# Editing a minibinder against a G39P-domain protein

Target, a replicative helicase inhibitor G39P N-terminal domain-containing protein: MTEWIETSALVLAKCASNDPWFPNPSQAMVIAWAEIFSTSHLTREDLLAGVTRAYRTEDAGYRPLPASIVKHARAGYFESLADLPDERRESMEDAAHALMEIGIQPPDAHKYVRRIVLGRTPPFQLTTEQDTEFRDILAERQAIKSMPPKPLDVSRAFHRPTPSKASDAQP

Starting minibinder, 73 residues: MTEEQVKKFFELKPDLKEEALFYEDKDDLFIYIWDKLVDIAKNGPDEEKKEKAKELLKEMPKDPGDYDPDEEQ

A model of the two together, with the target as the first chain:
Amino acid sequence: MTEWIETSALVLAKCASNDPWFPNPSQAMVIAWAEIFSTSHLTREDLLAGVTRAYRTEDAGYRPLPASIVKHARAGYFESLADLPDERRESMEDAAHALMEIGIQPPDAHKYVRRIVLGRTPPFQLTTEQDTEFRDILAERQAIKSMPPKPLDVSRAFHRPTPSKASDAQP
Amino acid sequence: MTEEQVKKFFELKPDLKEEALFYEDKDDLFIYIWDKLVDIAKNGPDEEKKEKAKELLKEMPKDPGDYDPDEEQ
Repeated sequence: MTEWIETSALVLAKCASNDPWFPNPSQAMVIAWAEIFSTSHLTREDLLAGVTRAYRTEDAGYRPLPASIVKHARAGYFESLADLPDERRESMEDAAHALMEIGIQPPDAHKYVRRIVLGRTPPFQLTTEQDTEFRDILAERQAIKSMPPKPLDVSRAFHRPTPSKASDAQP
Repeated sequence: MTEEQVKKFFELKPDLKEEALFYEDKDDLFIYIWDKLVDIAKNGPDEEKKEKAKELLKEMPKDPGDYDPDEEQ
């Protein structure tokens, strides 16, 4: 609950930053919004991005309600997922398959990887053993996929789709 | 999602049929299908499949953020 109280306060502060007439939130308001956010299954980052999306896309006279912020946060989450580069979408599939290999059911695996690929808190926790196995399998899949008989170049890993050799590759 | 929409999706991606059987939650299945359709629309193997994916996306709710998992029980 303390985490959600802090999140609610941050969300309300961000609303005030977007609207100079936004009222100073009471303690009761912070608690009420925290309660709504605590059941949203959204992270602090999702909810703060939701405030930005709301004020960017809503018309004049928009009144930020907690349900409206949750709606915008969720929509922004799916938009971010849709805008992922192809490489990140492939990583998402590899991670989902890695989780399935360690016994995670497909729906949970896909939920988990969607959060990871966006750099967000996953919707559930892996055990230490699961996390270790997941990381090992993912690293193996990434190494195999990135290694067309040639060892991975550190420059290539550092220079995303444009490694020195790849930029010199034949058409 | 209607059963007809789900059927049309599996015509595009029959290889996902077995995986989709694990989905007991309608909202999780919706998100799964939506994400796969977005991927097909962007990266599909041919223009016909891309167009079918785009058509199905237009038939789905306009904003996935409006889809409340507790609303349509």

The site is largely helical. It offers nonpolar surfaces at Phe78 and around Met100, Pro106 and Pro107, flanked by the basic Lys71, Arg89, Lys111 and Arg114. Every verdict on binding comes from a calculation on a modelled structure, not from an experiment.

Each mutant is compared with the parent sequence, meaning the best design so far. Edited residues always belong to the binder.

## 1. I31A

Ile31, in the binder's third helix, rests against target Phe78 and Arg114. What does shortening it do?

Prediction: The edit is computed to be unfavorable, and the parent sequence stays. The mutant cannot be placed reliably, perhaps because this starting arrangement needs the nonpolar bulk.

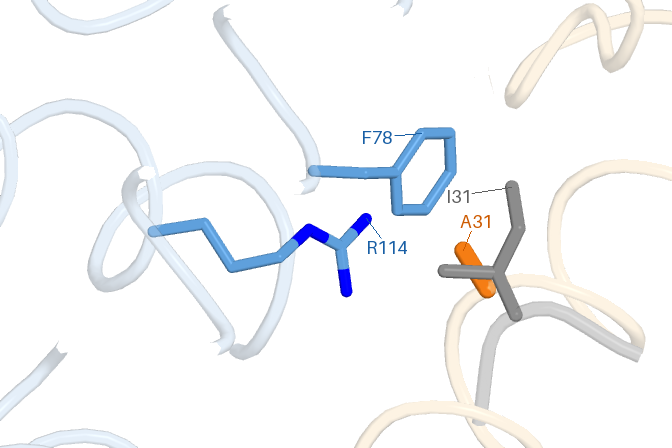
I31A beside Phe78 and Arg114, with the old side chain gray, the new one orange and target residues blue. Only one of the repeated predictions is pictured each time, with dashes for its possible hydrogen bonds; some don't hold up in repeat predictions, and the text doesn't count them.

## 2. Y23W + Y67L

Loop residue Tyr23 lies against target Pro107, while Tyr67 grazes target Arg74. How do a larger ring and an aliphatic side chain fare?

Prediction: The pair is predicted to be deleterious and is dropped. Its placement is uncertain, and either edit could be responsible.

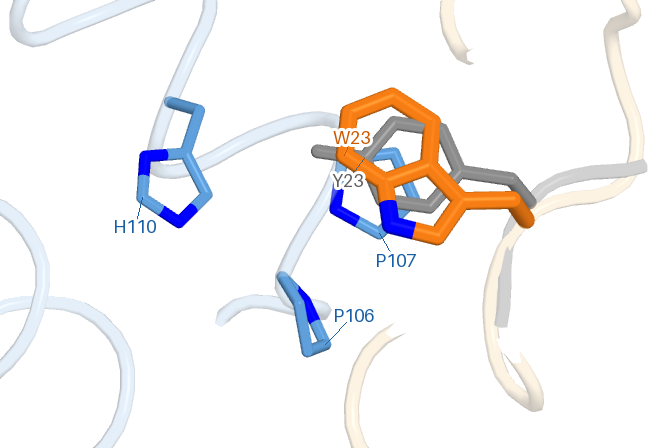
Y23W overlaid on the parent's pose, near target Pro106, Pro107 and His110.

## 3. E19L + D66H

Glu19, in the second helix, contacts target Met100 and Pro106 and hydrogen-bonds to His110. Asp66 forms a salt bridge with target Lys71. What follows from replacing both acids?

Prediction: Unfavorable, by computation, so neither edit is kept. No dependable binding mode emerges. Leucine cannot supply the hydrogen bond, and histidine lacks the negative charge.

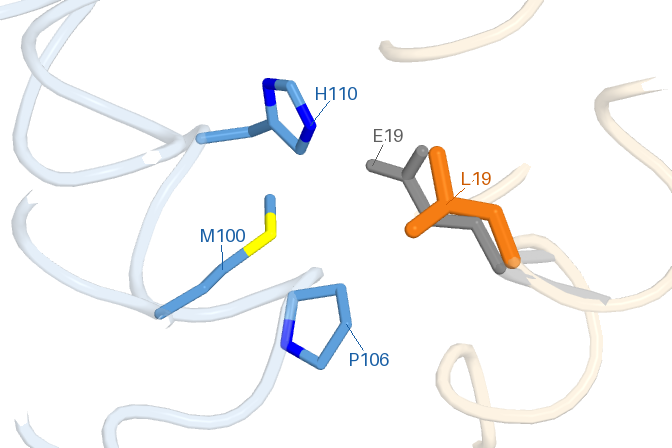
E19L overlaid on the parent's pose, near target Met100, Pro106 and His110.

## 4. K42L + N43E

At the end of the third helix, Lys42 hydrogen-bonds to the backbone of target Ala82, and Asn43 to target Asp86. How does this pair respond?

Prediction: The mutant is predicted to be deleterious and is discarded. Its position is unresolved, but leucine cannot donate that bond, and glutamate might repel Asp86.

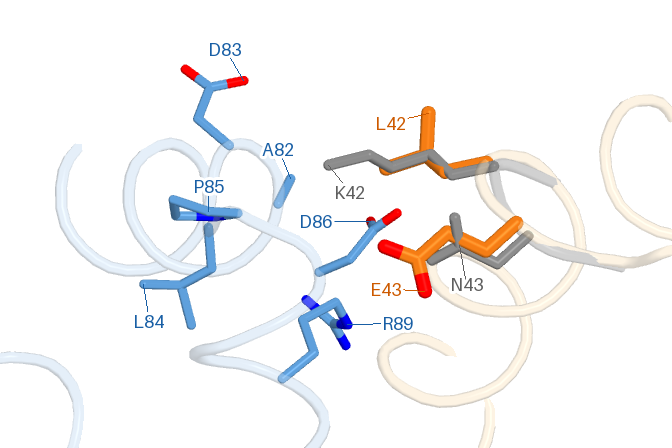
K42L + N43E overlaid on the parent's pose, near target Ala82, Asp86 and Arg89.

## 5. P61E + D70E

Neither Pro61, in the fourth helix, nor Asp70, in the tail, touches the target consistently. What do glutamates do here?

Prediction: The pair is computed to be strongly favorable and becomes the parent sequence. The binder shifts: Ile31 gains target Tyr77, Pro64 leaves target Phe78, and Asp66 loses its salt bridge. Neither glutamate makes a lasting contact, so the contacts do not explain the gain.

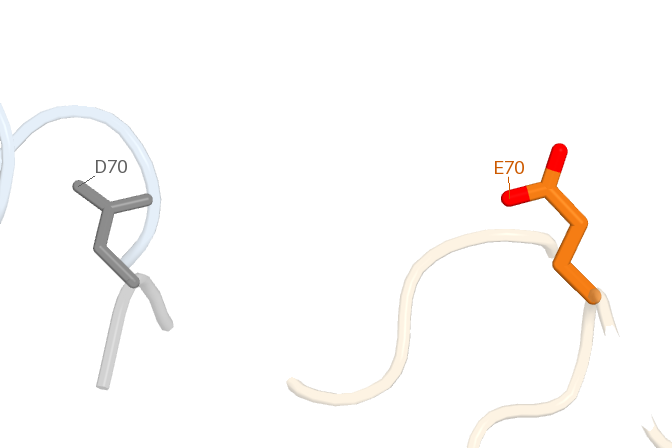
D70E with the old binder overlaid on the new pose, and no target residue close enough to draw.

## 6. D35V

Asp35, midway along the third helix, forms a salt bridge with target Arg89. What happens with a small hydrophobic residue instead?

Prediction: The edit is predicted to be beneficial and is carried forward. Val35 lightly touches target Leu81, Met92 and Arg114. Binder Trp34 gains target Ala82, while binder Lys42 now sits near the like-charged Arg89. These partly nonpolar surroundings probably suit valine better than a carboxylate, which is costly to strip of water.

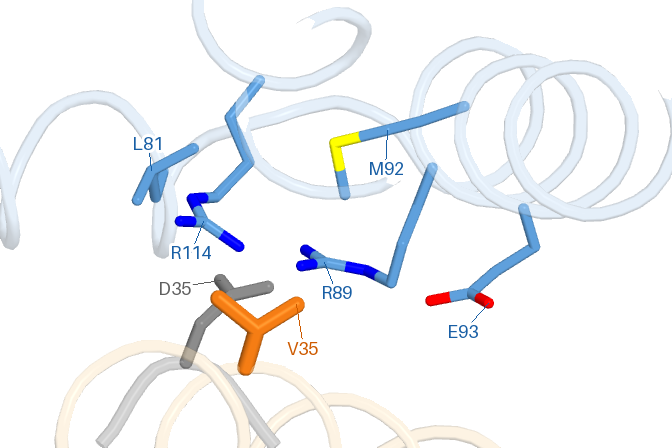
D35V among target Leu81, Arg89, Met92, Glu93 and Arg114.

## 7. Y32W + K42L

Tyr32, in the third helix, leans on target His110. Lys42 bonds to the backbone of target Ala82 but lies close to Arg89. What comes of enlarging the ring and removing the charge?

Prediction: The result is computed to be strongly unfavorable, and the parent sequence stands. Trp32 retains His110, whereas Leu42 only skims Ala82 and Arg89. The lost hydrogen bond may outweigh any relief from repulsion, though tryptophan could share the blame.

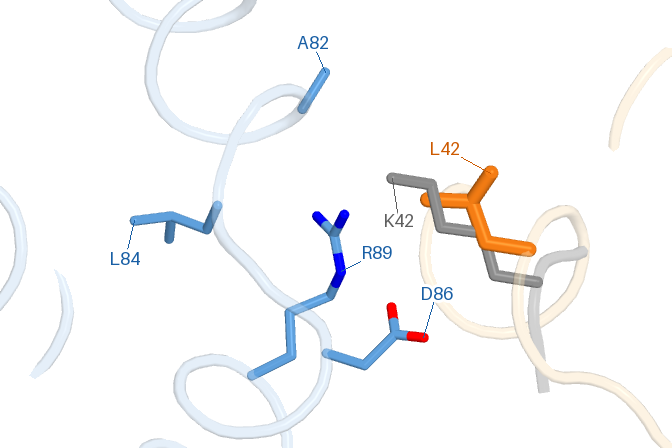
K42L near target Ala82, Leu84, Asp86 and Arg89.

## 8. D25L

Loop residue Asp25 just brushes target His41. What does leucine do in its place?

Prediction: This edit is predicted to be highly deleterious and is rejected. The model finds no convincing placement. So slight a contact hardly explains this; aspartate may help shape the binder's loop.

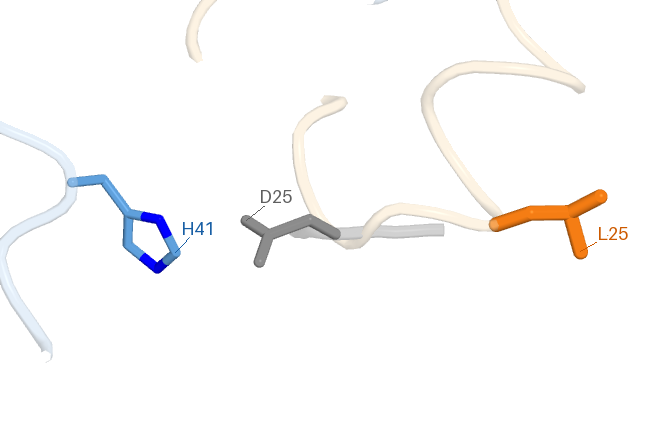
D25L overlaid on the parent's pose, near target His41.

## 9. D15E + I31T

Asp15, in the second helix, has no regular target partner. Ile31 now touches target Tyr77, Phe78 and Arg114. How do a longer acid and a smaller, more polar residue compare?

Prediction: The mutant is predicted to be about neutral, and the parent sequence is retained. Glu15 also lacks a partner. Thr31 loses Tyr77 but keeps the other two, suggesting that isoleucine's full bulk is dispensable in this pose.

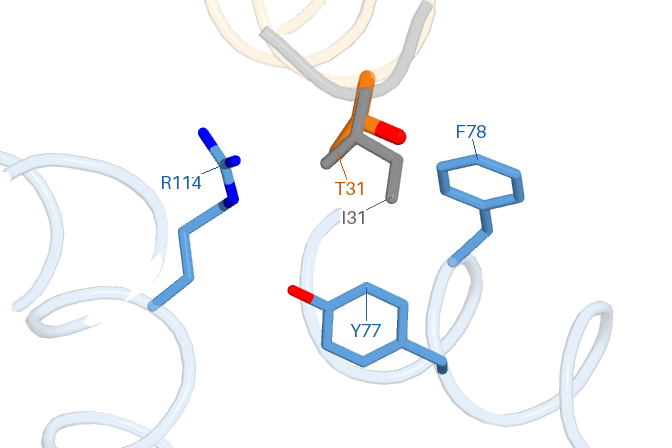
I31T beside target Tyr77, Phe78 and Arg114.

## 10. E19Q + V38T

Glu19 still bonds to target His110, and Val38, in the third helix, lightly meets target Ala82 and Arg89. What do polar residues of similar shape do?

Prediction: Computation finds them strongly unfavorable, and both are dropped. The binding mode is uncertain. Position 19 may need its charge, or position 38 its nonpolar character.

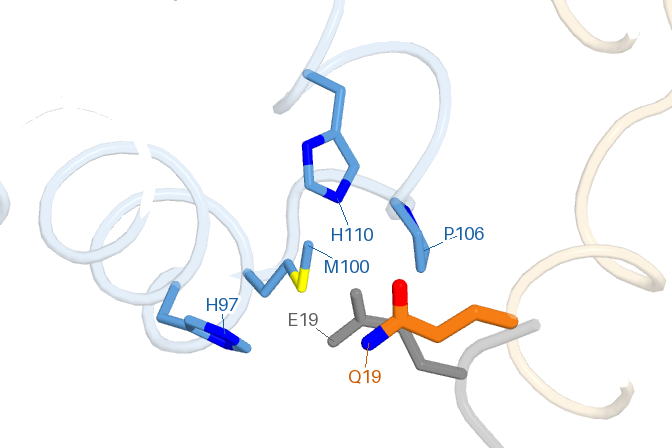
E19Q near target His97, Met100, Pro106 and His110.

## 11. Y23F + D28Q

Tyr23 covers target Pro107, and Asp28, early in the third helix, pairs with target Lys111. What is the effect of removing a hydroxyl and a charge?

Prediction: The pair is predicted to be severely deleterious and is not kept. No trustworthy pose results. Glutamine cannot form the salt bridge, but the hydroxyl may matter too.

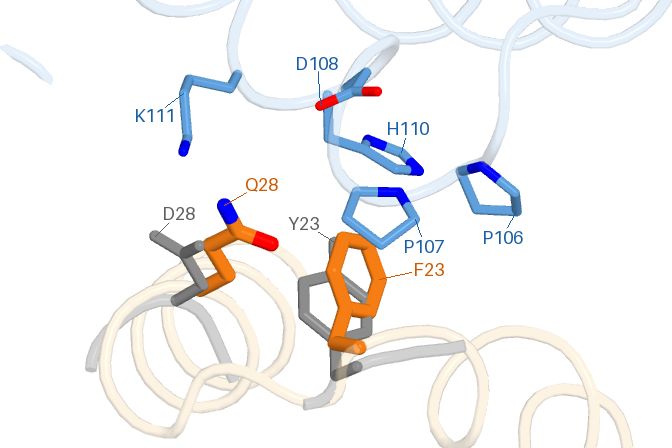
Y23F + D28Q overlaid on the parent's pose, near target Pro107 and Lys111.

## 12. E19R + D27I

Glu19 sits by target Met100, Pro106 and His110, while Asp27 grazes target His41. How do a charge reversal and a hydrophobic replacement fare?

Prediction: They are computed to be very unfavorable, leaving the parent sequence unchanged. The mutant has no clear placement. Arginine cannot accept a hydrogen bond as glutamate does, although D27I may also contribute.

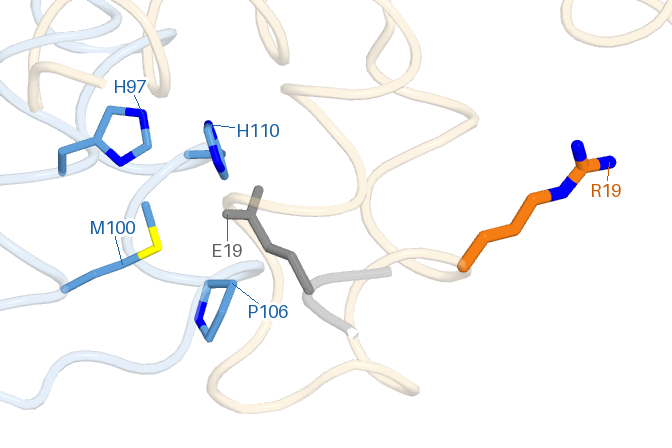
E19R overlaid on the parent's pose, near target His97, Met100, Pro106 and His110.

## 13. Y23W + Y32S

These tyrosines rest on target Pro107 and His110, respectively. What if the first grows and the second shrinks?

Prediction: A strongly deleterious effect is predicted, and the mutant is set aside. Its pose is unreliable. Tryptophan may crowd the proline, or serine may leave the histidine uncovered.

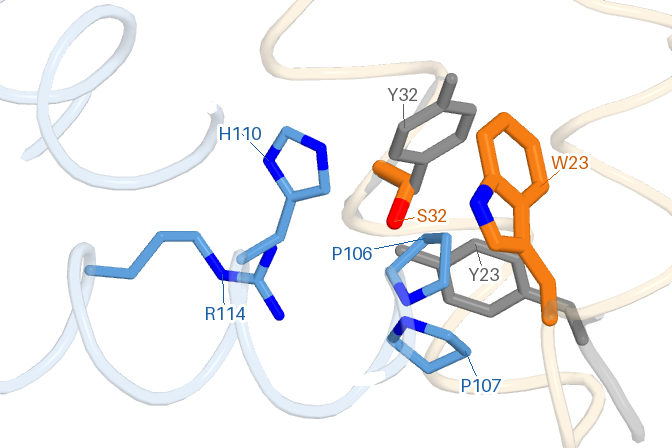
Y23W + Y32S overlaid on the parent's pose, near target Pro107, His110 and Arg114.

## 14. D25K + I31A

Asp25 lies at the edge of target His41, and Ile31 meets target Tyr77, Phe78 and Arg114. What do lysine and alanine bring?

Prediction: The combination is computed to be strongly unfavorable and is discarded. Lys25 finds no stable partner, and Ala31 keeps Phe78 and Arg114. Binder Trp34 trades target Ala82 for a hydrogen bond to the Phe78 backbone. Given the result for D25L, losing Asp25 is a plausible but unproven cause.

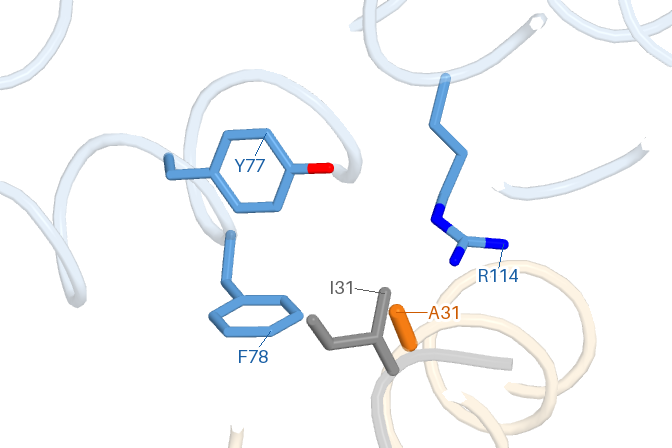
I31A beside target Tyr77, Phe78 and Arg114.

## 15. Y23W + Y32H

Tyr23 lies on target Pro107 and Tyr32 on target His110. What happens when both change but remain aromatic?

Prediction: This mutant is predicted to be highly deleterious, so the tyrosines stay. Its placement is doubtful. Every mutant carrying Trp23 has fared worse, though that edit never appears alone.

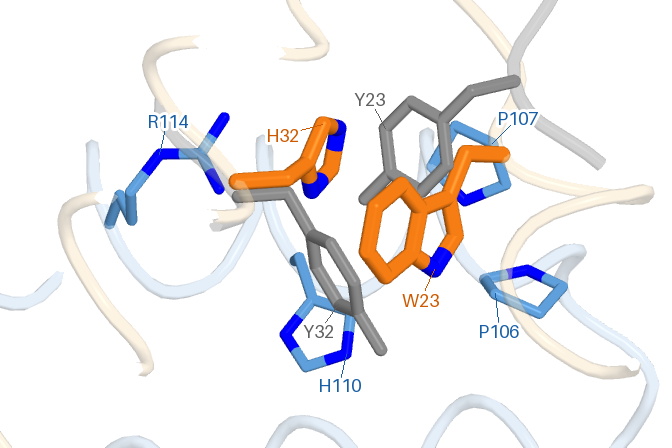
Y23W + Y32H overlaid on the parent's pose, near target Pro107, His110 and Arg114.

## 16. I31A + P64A

Ile31 contacts target Tyr77, Phe78 and Arg114, while Pro64, in the fourth helix, has no persistent partner. What do two alanines do?

Prediction: The pair is computed to be strongly favorable and becomes the parent sequence. The binder shifts, with Ala31 keeping Phe78 and Arg114 and Ala64 settling on target Ala75 and Phe78. Binder Tyr67 also reaches Phe78, Trp34 bonds to its backbone, and Asp66 regains target Lys71. Smaller side chains may let the helices seat differently. I31A fared worse in other company, so context matters, but P64A is never tested alone.

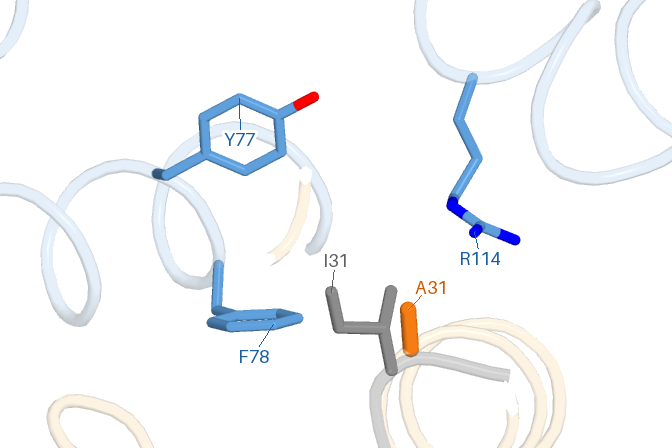
I31A near target Tyr77, Phe78 and Arg114.

## What this target wants

The best design carries A at positions 31 and 64, through I31A + P64A, along with D35V and P61E + D70E. It is predicted to be far better than the start, with a confidently modelled interface.

Final sequence: MTEEQVKKFFELKPDLKEEALFYEDKDDLFAYIWVKLVDIAKNGPDEEKKEKAKELLKEMEKDAGDYDPEEEQ

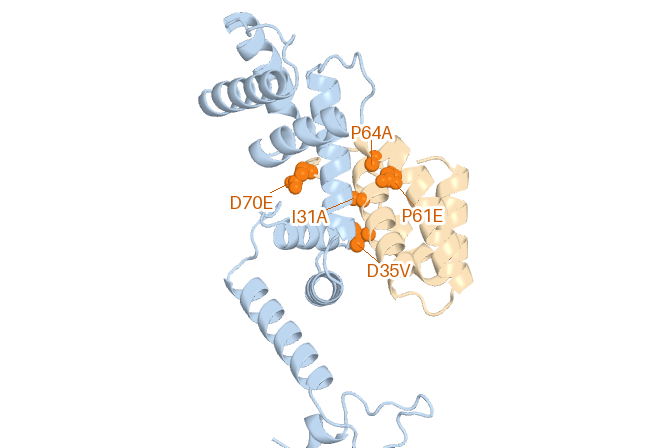
The final complex, with the target pale blue, the binder pale orange and the changed side chains as orange spheres.

The predictions favor surrounding target Phe78 with binder aromatics (Phe30, Trp34, Tyr67) and small residues (Ala31 together with Ala64). Nonpolar Val35 suits target Met92. On the neighboring patch, binder Phe22 and Tyr23 cover the target's prolines, while Tyr32 and the hydrogen-bonding Glu19 engage target His110.

Around these patches, the models favor complementary charges: binder Asp28 with target Lys111, Asp66 with Lys71, and Lys36 with Glu93. In the final pose, the binder's Glu70 pairs with target Arg115 and Arg120, and its Glu72 with Arg115. Binder Lys42 keeps its bond to the Ala82 backbone despite the nearby target Arg89.

The predictions argue against replacing Asp25 with leucine and, less directly because those edits came in pairs, against altering Glu19, Tyr23, Asp28, Tyr32 or Lys42.